# Side-chain swaps in a nanobody against an Lrp/AsnC family regulator

The target is an Lrp/AsnC family transcriptional regulator from Candidatus Bathyarchaeota archaeon.

Target sequence: MPILDEVDAKIINILKKDSRTPFTEIASTLGVSDSTIHVRLKKLKDDGILRGYTLDINEELMGKKIHGLAMINVNLGHLDEVVSALMRKESVIRIYETHGANDLIALINARDLDELREVLIEIRKTENIASTALTTILKIWK

Starting nanobody, numbered sequentially along the chain: QVQLVESGGGLVQVGGSLRLSCVVSGSVSDIQLAGWYRQAPGKRREMVADILSSGKTFYAGSVKGRFTISRDNAKKTSYLQMNNVKPEDTGVYYCRLISYRSYWGQGTQVTVSS

Co-folded model of the target and the binder:
Amino acid sequence: MPILDEVDAKIINILKKDSRTPFTEIASTLGVSDSTIHVRLKKLKDDGILRGYTLDINEELMGKKIHGLAMINVNLGHLDEVVSALMRKESVIRIYETHGANDLIALINARDLDELREVLIEIRKTENIASTALTTILKIWK
Amino acid sequence: QVQLVESGGGLVQVGGSLRLSCVVSGSVSDIQLAGWYRQAPGKRREMVADILSSGKTFYAGSVKGRFTISRDNAKKTSYLQMNNVKPEDTGVYYCRLISYRSYWGQGTQVTVSS
Repeated sequence: MPILDEVDAKIINILKKDSRTPFTEIASTLGVSDSTIHVRLKKLKDDGILRGYTLDINEELMGKKIHGLAMINVNLGHLDEVVSALMRKESVIRIYETHGANDLIALINARDLDELREVLIEIRKTENIASTALTTILKIWK
Repeated sequence: QVQLVESGGGLVQVGGSLRLSCVVSGSVSDIQLAGWYRQAPGKRREMVADILSSGKTFYAGSVKGRFTISRDNAKKTSYLQMNNVKPEDTGVYYCRLISYRSYWGQGTQVTVSS
């Protein structure tokens, strides 16, 4: 298990606020050399702690204005088969395996209600799904 | 950065065999699914085979029994063994990885000739 020290944690916190922060600024803020920042970032990447960089995009402004949660139960022994099928669907952006009332919860982004309906139909057609229930997300507060 | 590089494509005769490889370069953790897709001219890209992190495999009906997907975690490589190939197997084959995000290779051409 990789061990983070105080410098590693501070680097991560700075980059979480703005991943484009120049290394020279990070080094200056932490009172360390530029080379220390380079070495620590390489360690964080090699250890798998820092998986990569991505964009946080307002999907609503990109035209994907509808969000849904599909609560899914699968036939016994077929969880991996259903997960594989759901992973192939571009509109399914997250899949949670849960304990309790549902086996899976899938987060869906769609442009409109017609697309959301189409995605739900495709999910229901997936072999070995025992039941689905869709909840439309009205607003994301955080 | 993560890159997927396919190799092993080319010309193969009907009934023959071909093995495709997909090597992952760069740091990637938590690979949940590795897969192969193909696209014939004028057609949509279709799933050929998937292998989950559990080792379970899934195949398109058109290739089941003829193709085998596998992986070597030590070499960060996935393989598609194509046996008893048919003309309809012709197309560009793409490898795919799903982890935190989805990655695609650039594709390798497979051409099945009589």

No experiment stands behind the structures or binding outcomes here; all are computed predictions.

## S54→R/R101→N

Problem: Would the S54→R/R101→N candidate bind better or worse than its parent, the starting nanobody?

Solution: Better, by prediction, so it becomes the parent. In the binder's CDR2 loop, S54 hydrogen-bonds to target D80, whereas the longer, positive R54 forms salt bridges with both target D80 and E97. In CDR3, R101 grazes target Y53, and N101 makes no lasting contact. Charge pairing plausibly helps, though the two swaps share the credit.

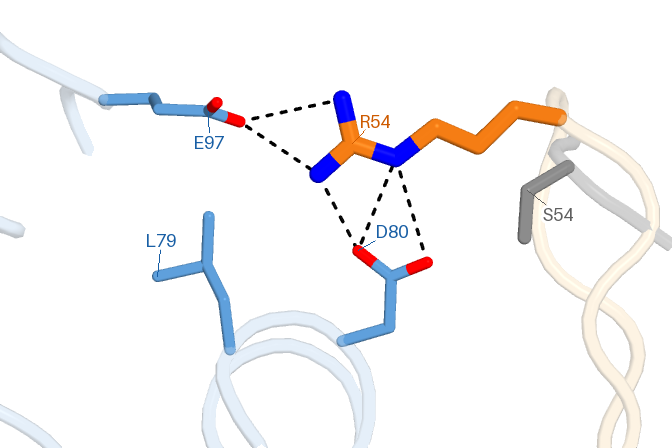
S54→R near target L79, D80 and E97, with the old side chain gray, the new one orange and target residues blue. Each close-up shows one of several predicted models, with close polar atoms joined by dashes; only those that persist from model to model count as bonds in the text.

## R54→N/K56→N

Problem: What binding outcome should we expect from R54→N/K56→N?

Solution: Likely impaired relative to the parent, which stays. Both CDR2 asparagines hydrogen-bond to target D80, replacing the salt bridges of binder R54 and the packing of binder K56 against that aspartate. Neutral amides seem a poor substitute for positive charges beside this acidic patch.

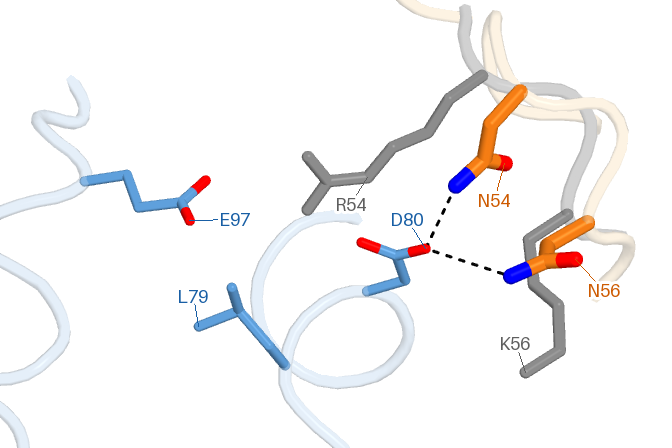
R54→N/K56→N beside target L79, D80 and E97.

## S29→G/R54→H

Problem: Is S29→G/R54→H good or bad for binding?

Solution: Bad, as modelled, and the parent is kept. In CDR1, S29 brushes target G48 and R51, while G29 makes a backbone-to-backbone hydrogen bond with that arginine. Binder H54 hydrogen-bonds to target D80 but loses both salt bridges. Histidine is shorter than arginine and mostly uncharged, which may explain the decline.

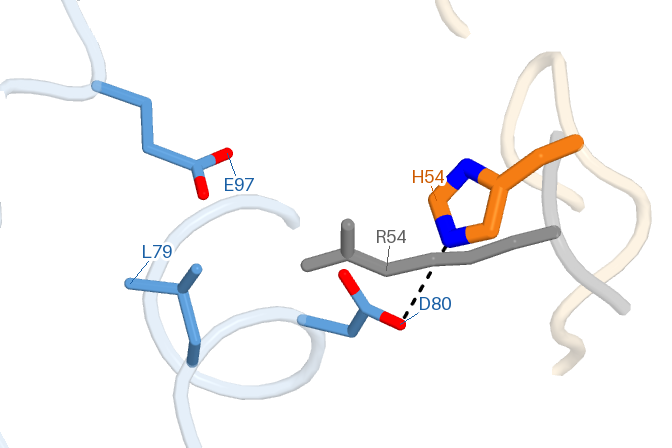
R54→H with target L79, D80 and E97.

## Q32→F/R54→G

Problem: How does Q32→F/R54→G fare compared with the parent?

Solution: It is predicted to fare far worse and is dropped. In the parent, Q32 of CDR1 lightly touches target M87, and binder R54 pairs with target D80 and E97. The candidate has no reliable pose, so its contacts are unknown. Glycine cannot supply those salt bridges, and the bulky phenylalanine may also fit poorly.

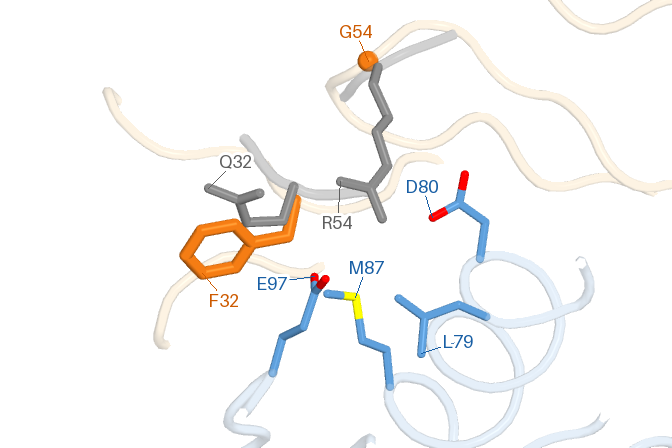
Q32→F/R54→G with target L79, D80, M87 and E97.

## L52→P/F58→L

Problem: What's the binding verdict on L52→P/F58→L?

Solution: Indifferent: no real change is predicted, so the parent stays. In CDR2, L52 rests against target D80 and S84, and P52 keeps only the serine contact. Binder F58 covers target D80, E81 and S84, whereas L58 meets target R88 in a shifted pose.

Binder Y100 gains a backbone hydrogen bond to target R94, while binder D30, M47 and D50 lose contacts with target R51, R88 and S84, respectively. Gains and losses may roughly cancel.

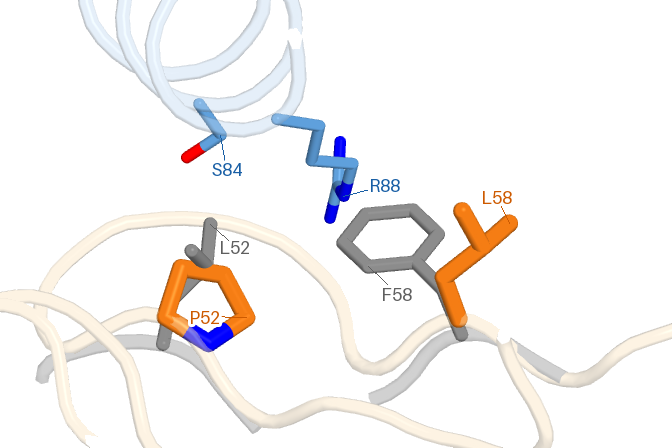
L52→P/F58→L near target S84 and R88, with the parent laid onto the candidate's pose.

## R54→S/F58→N

Problem: Would R54→S/F58→N bind better or worse than the parent?

Solution: Far worse, by prediction, and neither swap is kept. The candidate cannot be placed on the target with confidence. It gives up the arginine that pairs with target D80 and E97 and the ring that covers target D80, E81 and S84. Two small polar residues probably leave CDR2 too little to hold on with.

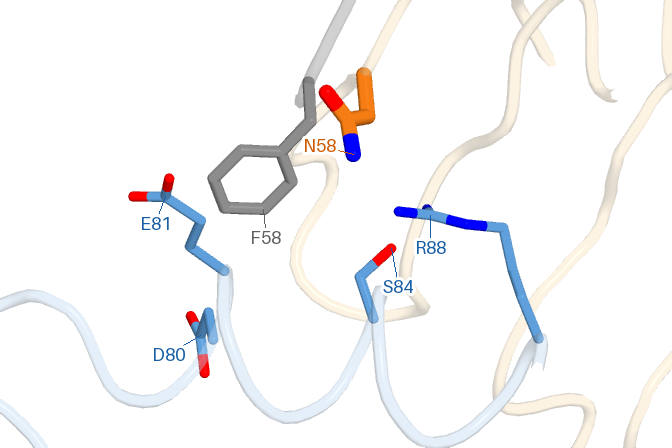
F58→N with target D80, E81, S84 and R88.

## D50→T/I98→V

Problem: What outcome should we expect from D50→T/I98→V?

Solution: Likely improved binding, making this the new parent. In CDR2, D50 hydrogen-bonds to target S84 and forms a salt bridge with target R88; T50 simply packs against that arginine. In CDR3, the smaller V98 only grazes target M87, against which I98 packs.

The pose shifts, too. Framework Y37 gains a hydrogen bond to the backbone of target R88, and framework R44 pairs with target D112, although it also nears the positive target R111. Binder D30, M47 and L52 lose contacts with target R51, R88 and D80, respectively. Giving up a salt bridge may let the whole nanobody settle more favorably.

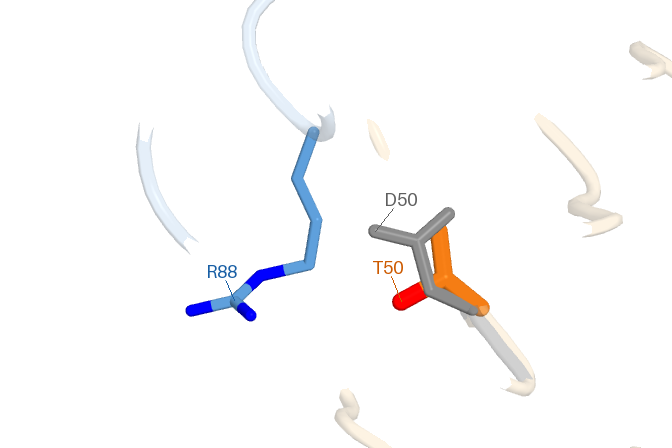
D50→T beside target R88, with the parent laid onto the candidate's pose.

## T50→D/N101→L

Problem: Is T50→D/N101→L good or bad for binding?

Solution: Very bad, as computed, so the parent stands. Binder D50 trades threonine's packing for the earlier bonds to target S84 and R88. Binder N101, which in this parent hydrogen-bonds to target R94, becomes a leucine that merely brushes target T54.

As the pose moves, binder M47 regains target R88, and binder L52 and R54 regain target D80, but the contacts of framework Y37 and R44 disappear. Aspartate may pull the nanobody toward its earlier arrangement, and the lost hydrogen bond could add to the cost.

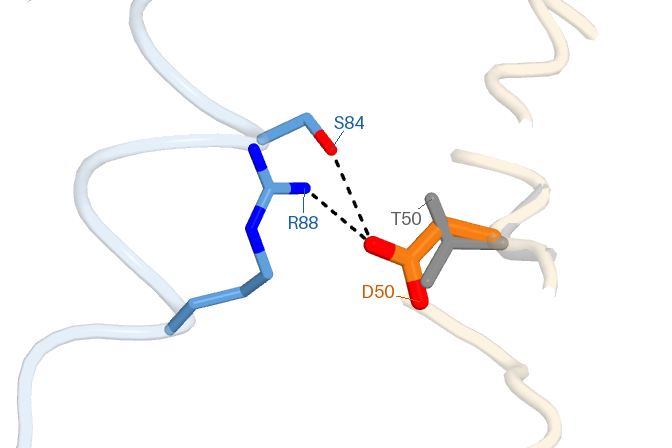
T50→D near target S84 and R88, with the parent laid onto the candidate's pose.

## F58→L/Y100→F

Problem: How does F58→L/Y100→F compare with the parent?

Solution: It fares far worse in the prediction and is set aside, with no dependable pose. In the parent, F58 lies against target R88, while Y100 of CDR3 packs against target R51 and R94 and makes a backbone hydrogen bond to the latter. Aromatic rings suit arginine's flat charged group. Since L58 is tolerated in an earlier candidate, either that ring matters more in this pose or tyrosine's hydroxyl contributes, or perhaps both.

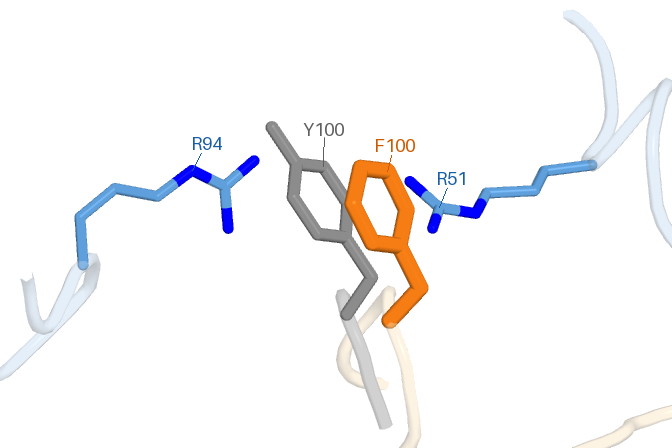
Y100→F with target R51 and R94.

## T50→L/Y100→L

Problem: What's the verdict on T50→L/Y100→L?

Solution: Unfavorable: much weaker predicted binding, and the parent remains. No trustworthy pose emerges. Leucine may be too large where binder T50 meets target R88, and it lacks the flat face that binder Y100 offers target R51 and R94.

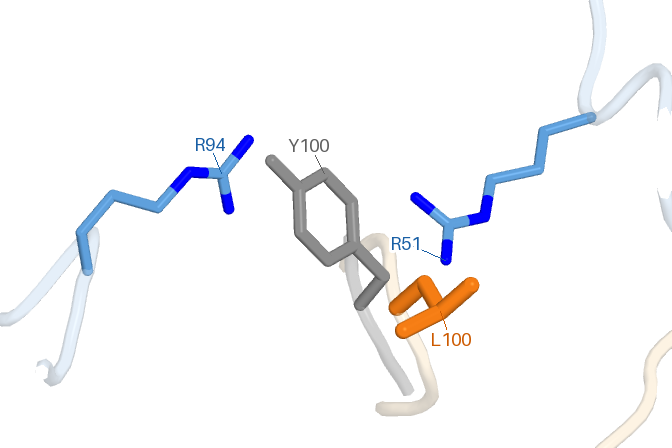
Y100→L with target R51 and R94.

## T50→Y/F58→H

Problem: Would T50→Y/F58→H bind better or worse than the parent?

Solution: Much worse, as modelled, so it is discarded. Both original side chains pack against target R88, and the candidate's placement is too uncertain to show what replaces this. Tyrosine could crowd the arginine, while histidine offers it a smaller, more polar ring.

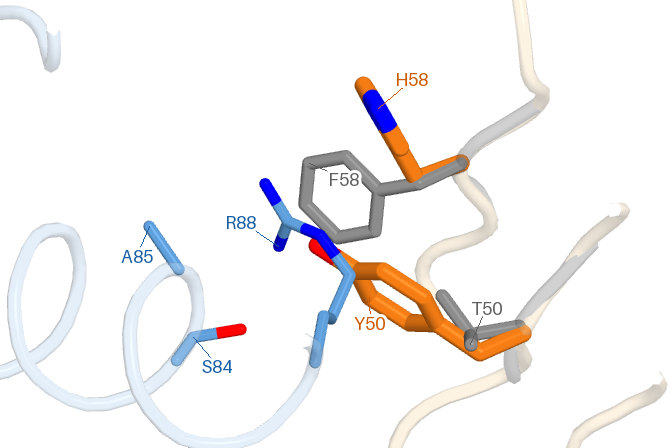
T50→Y/F58→H with target S84, A85 and R88.

## S27→P/R96→G

Problem: What is the expected outcome of S27→P/R96→G?

Solution: Likely severely impaired binding, leaving the parent in place. Its S27, in CDR1, skims target K45 and D46, and its R96, in CDR3, hydrogen-bonds to the backbone of target M87. The candidate finds no convincing pose. Glycine removes a long hydrogen-bond donor and proline restricts the backbone, so either could unsettle its loop.

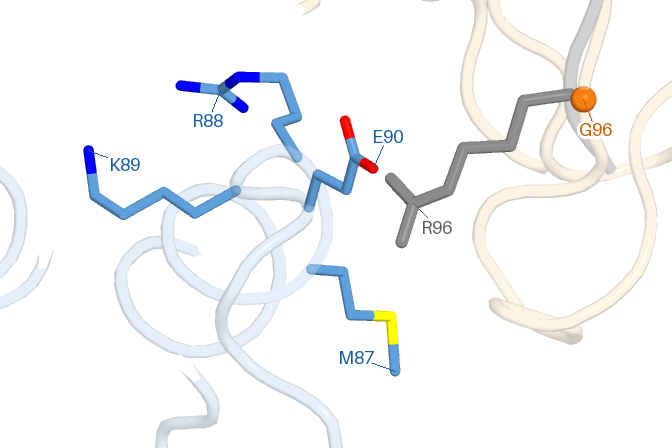
R96→G with target M87, R88, K89 and E90.

## F58→W/R96→Q

Problem: Is F58→W/R96→Q good or bad for binding?

Solution: Very bad, by prediction, and neither swap goes forward. Without a reliable pose, we can only reason from the parent. Tryptophan may overfill the space binder F58 occupies beside target R88, and glutamine may fall short of the target M87 backbone that binder R96 reaches.

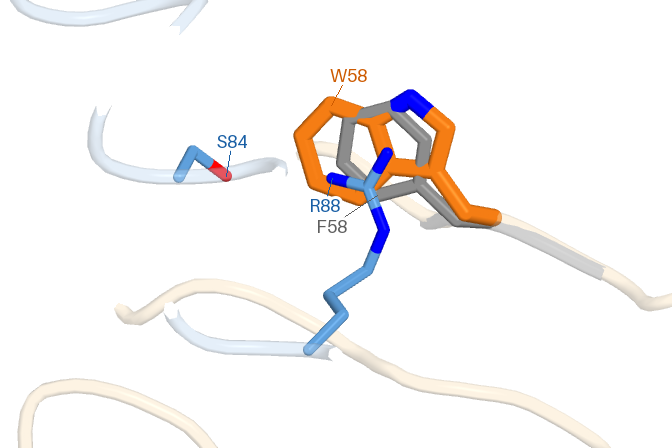
F58→W with target S84 and R88.

## F58→Y/Y103→R

Problem: How does F58→Y/Y103→R fare relative to the parent?

Solution: It is expected to fare far worse, so the parent is retained. The new contacts cannot be modelled with confidence. One swap adds a hydroxyl to the ring against target R88. The other puts a positive charge where Y103 of CDR3 grazes target R51. Repulsion is plausible, but the hydroxyl cannot be cleared of blame.

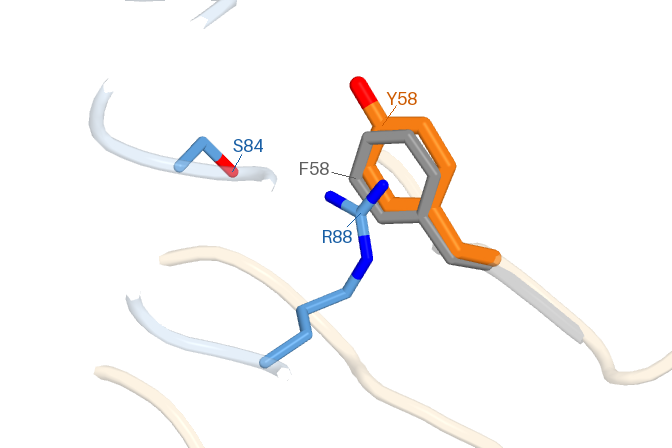
F58→Y with target S84 and R88.

## A34→V/T50→D

Problem: What's the binding verdict on A34→V/T50→D?

Solution: Unfavorable: computed binding is much weaker, and the parent stays. Position 34 in CDR1 has no steady target contact before or after. Binder D50 again replaces threonine's packing with bonds to target S84 and R88, and the pose shifts. Binder S29, D30 and M47 gain contacts with target G48, R51 and R88, respectively, while framework Y37 and R44 lose theirs. This repeated loss points toward the aspartate, though valine could also disturb the nanobody's own packing.

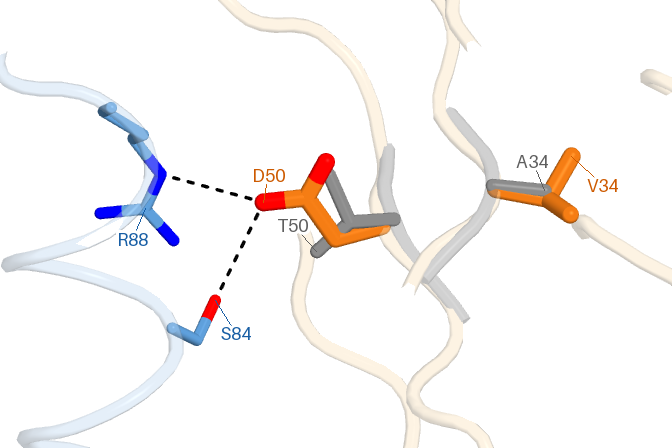
A34→V/T50→D near target S84 and R88, with the parent laid onto the candidate's pose.

## S29→Q/L52→P

Problem: Would S29→Q/L52→P bind better or worse than the parent?

Solution: Better, by prediction, and both swaps are carried forward. Binder S29 only brushes target G48, whereas Q29 hydrogen-bonds to the backbone of target D46 and packs against target D47 and G48. Binder P52 touches target S84 more lightly than L52 does, and binder V98 now packs against target M87. Glutamine's reach is an appealing explanation, but proline may contribute by shaping CDR2.

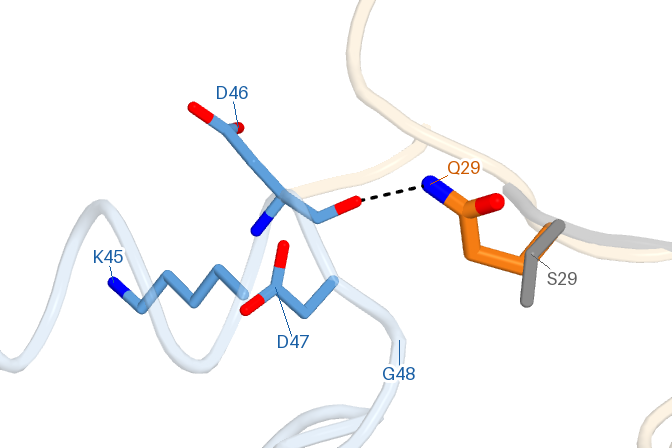
S29→Q with target K45, D46, D47 and G48.

## F58→S/Y100→P

Problem: What outcome should we expect from F58→S/Y100→P?

Solution: Likely greatly impaired relative to the parent, which is kept. Binder S58 still meets target R88, though serine offers less surface than phenylalanine. Binder P100 scarcely reaches target R51 and R94, losing tyrosine's packing and backbone hydrogen bond, perhaps because proline has neither an aromatic ring nor a backbone NH.

Binder Q29 exchanges its contacts for a hydrogen bond to the backbone of target D47. Binder P52 and R54 gain contacts with target S84, apparently without making up the loss.

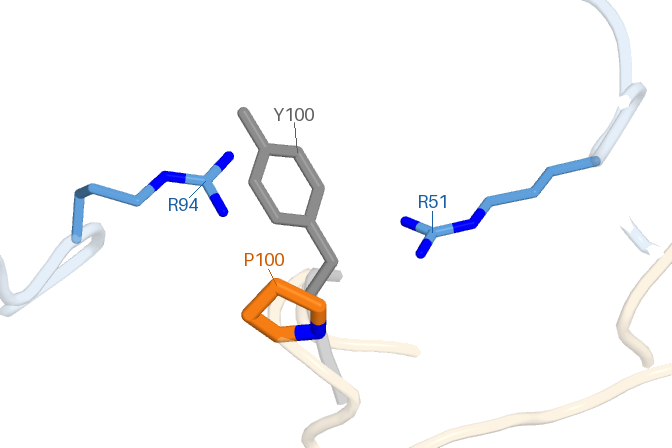
Y100→P with target R51 and R94.

## S27→I/Y100→Q

Problem: Is S27→I/Y100→Q good or bad for binding?

Solution: Very bad, as modelled, so the parent stands. Binder S27 skims target K45 and D46, and I27 only the latter. Binder Q100 packs against and hydrogen-bonds to target R51 but loses tyrosine's hold on target R94. Binder Q29 also stops packing against target D47 and G48. A flexible amide seems unable to replace a tyrosine that engages both arginines.

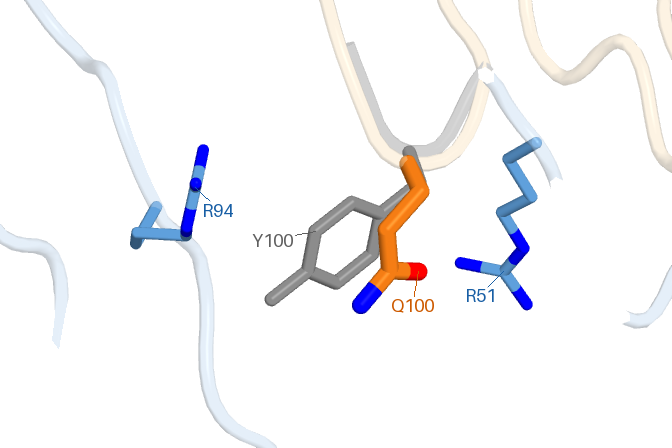
Y100→Q with target R51 and R94.

## What this target wants from a binder

The best design carries S29→Q/D50→T/L52→P/S54→R/I98→V/R101→N. It is predicted to bind far better than the start, with a confidently modelled interface.

Final sequence: QVQLVESGGGLVQVGGSLRLSCVVSGSVQDIQLAGWYRQAPGKRREMVATIPSRGKTFYAGSVKGRFTISRDNAKKTSYLQMNNVKPEDTGVYYCRLVSYNSYWGQGTQVTVSS

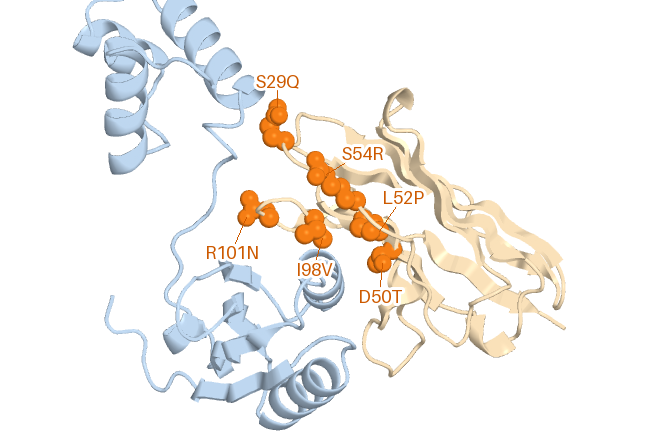
The final complex, with the target pale blue, the binder pale orange and side chains that differ from the start as orange spheres.

The predictions favor a binder that surrounds target M87 and R88. A small, neutral threonine at binder position 50 and a phenylalanine at 58 join binder M47 against the arginine, while binder Q32 and V98 pack against the methionine. Binder Y37 and R96 supply hydrogen bonds to the backbone of this stretch.

Around that center, they favor tyrosine at 100 against target R51 and R94, and a long polar glutamine at 29 reaching target D46 through G48. The framework adds positive side chains: binder R44 pairs with target E118 in the final model, despite lying against target R111, and binder R45 pairs with target E90, where binder W104 also packs. Arginine at 54 appears useful in the early pose, but its salt bridges are not among the final contacts.

The predictions disfavor candidates with aspartate or a bulky residue at 50, a replacement for binder R96 or Y100, or, in the later pose, a replacement for binder F58. Because the swaps come in pairs, each of these preferences is an inference. Judge a contact by the whole pose that accompanies it: here, the favored designs do without an inviting salt bridge to target R88.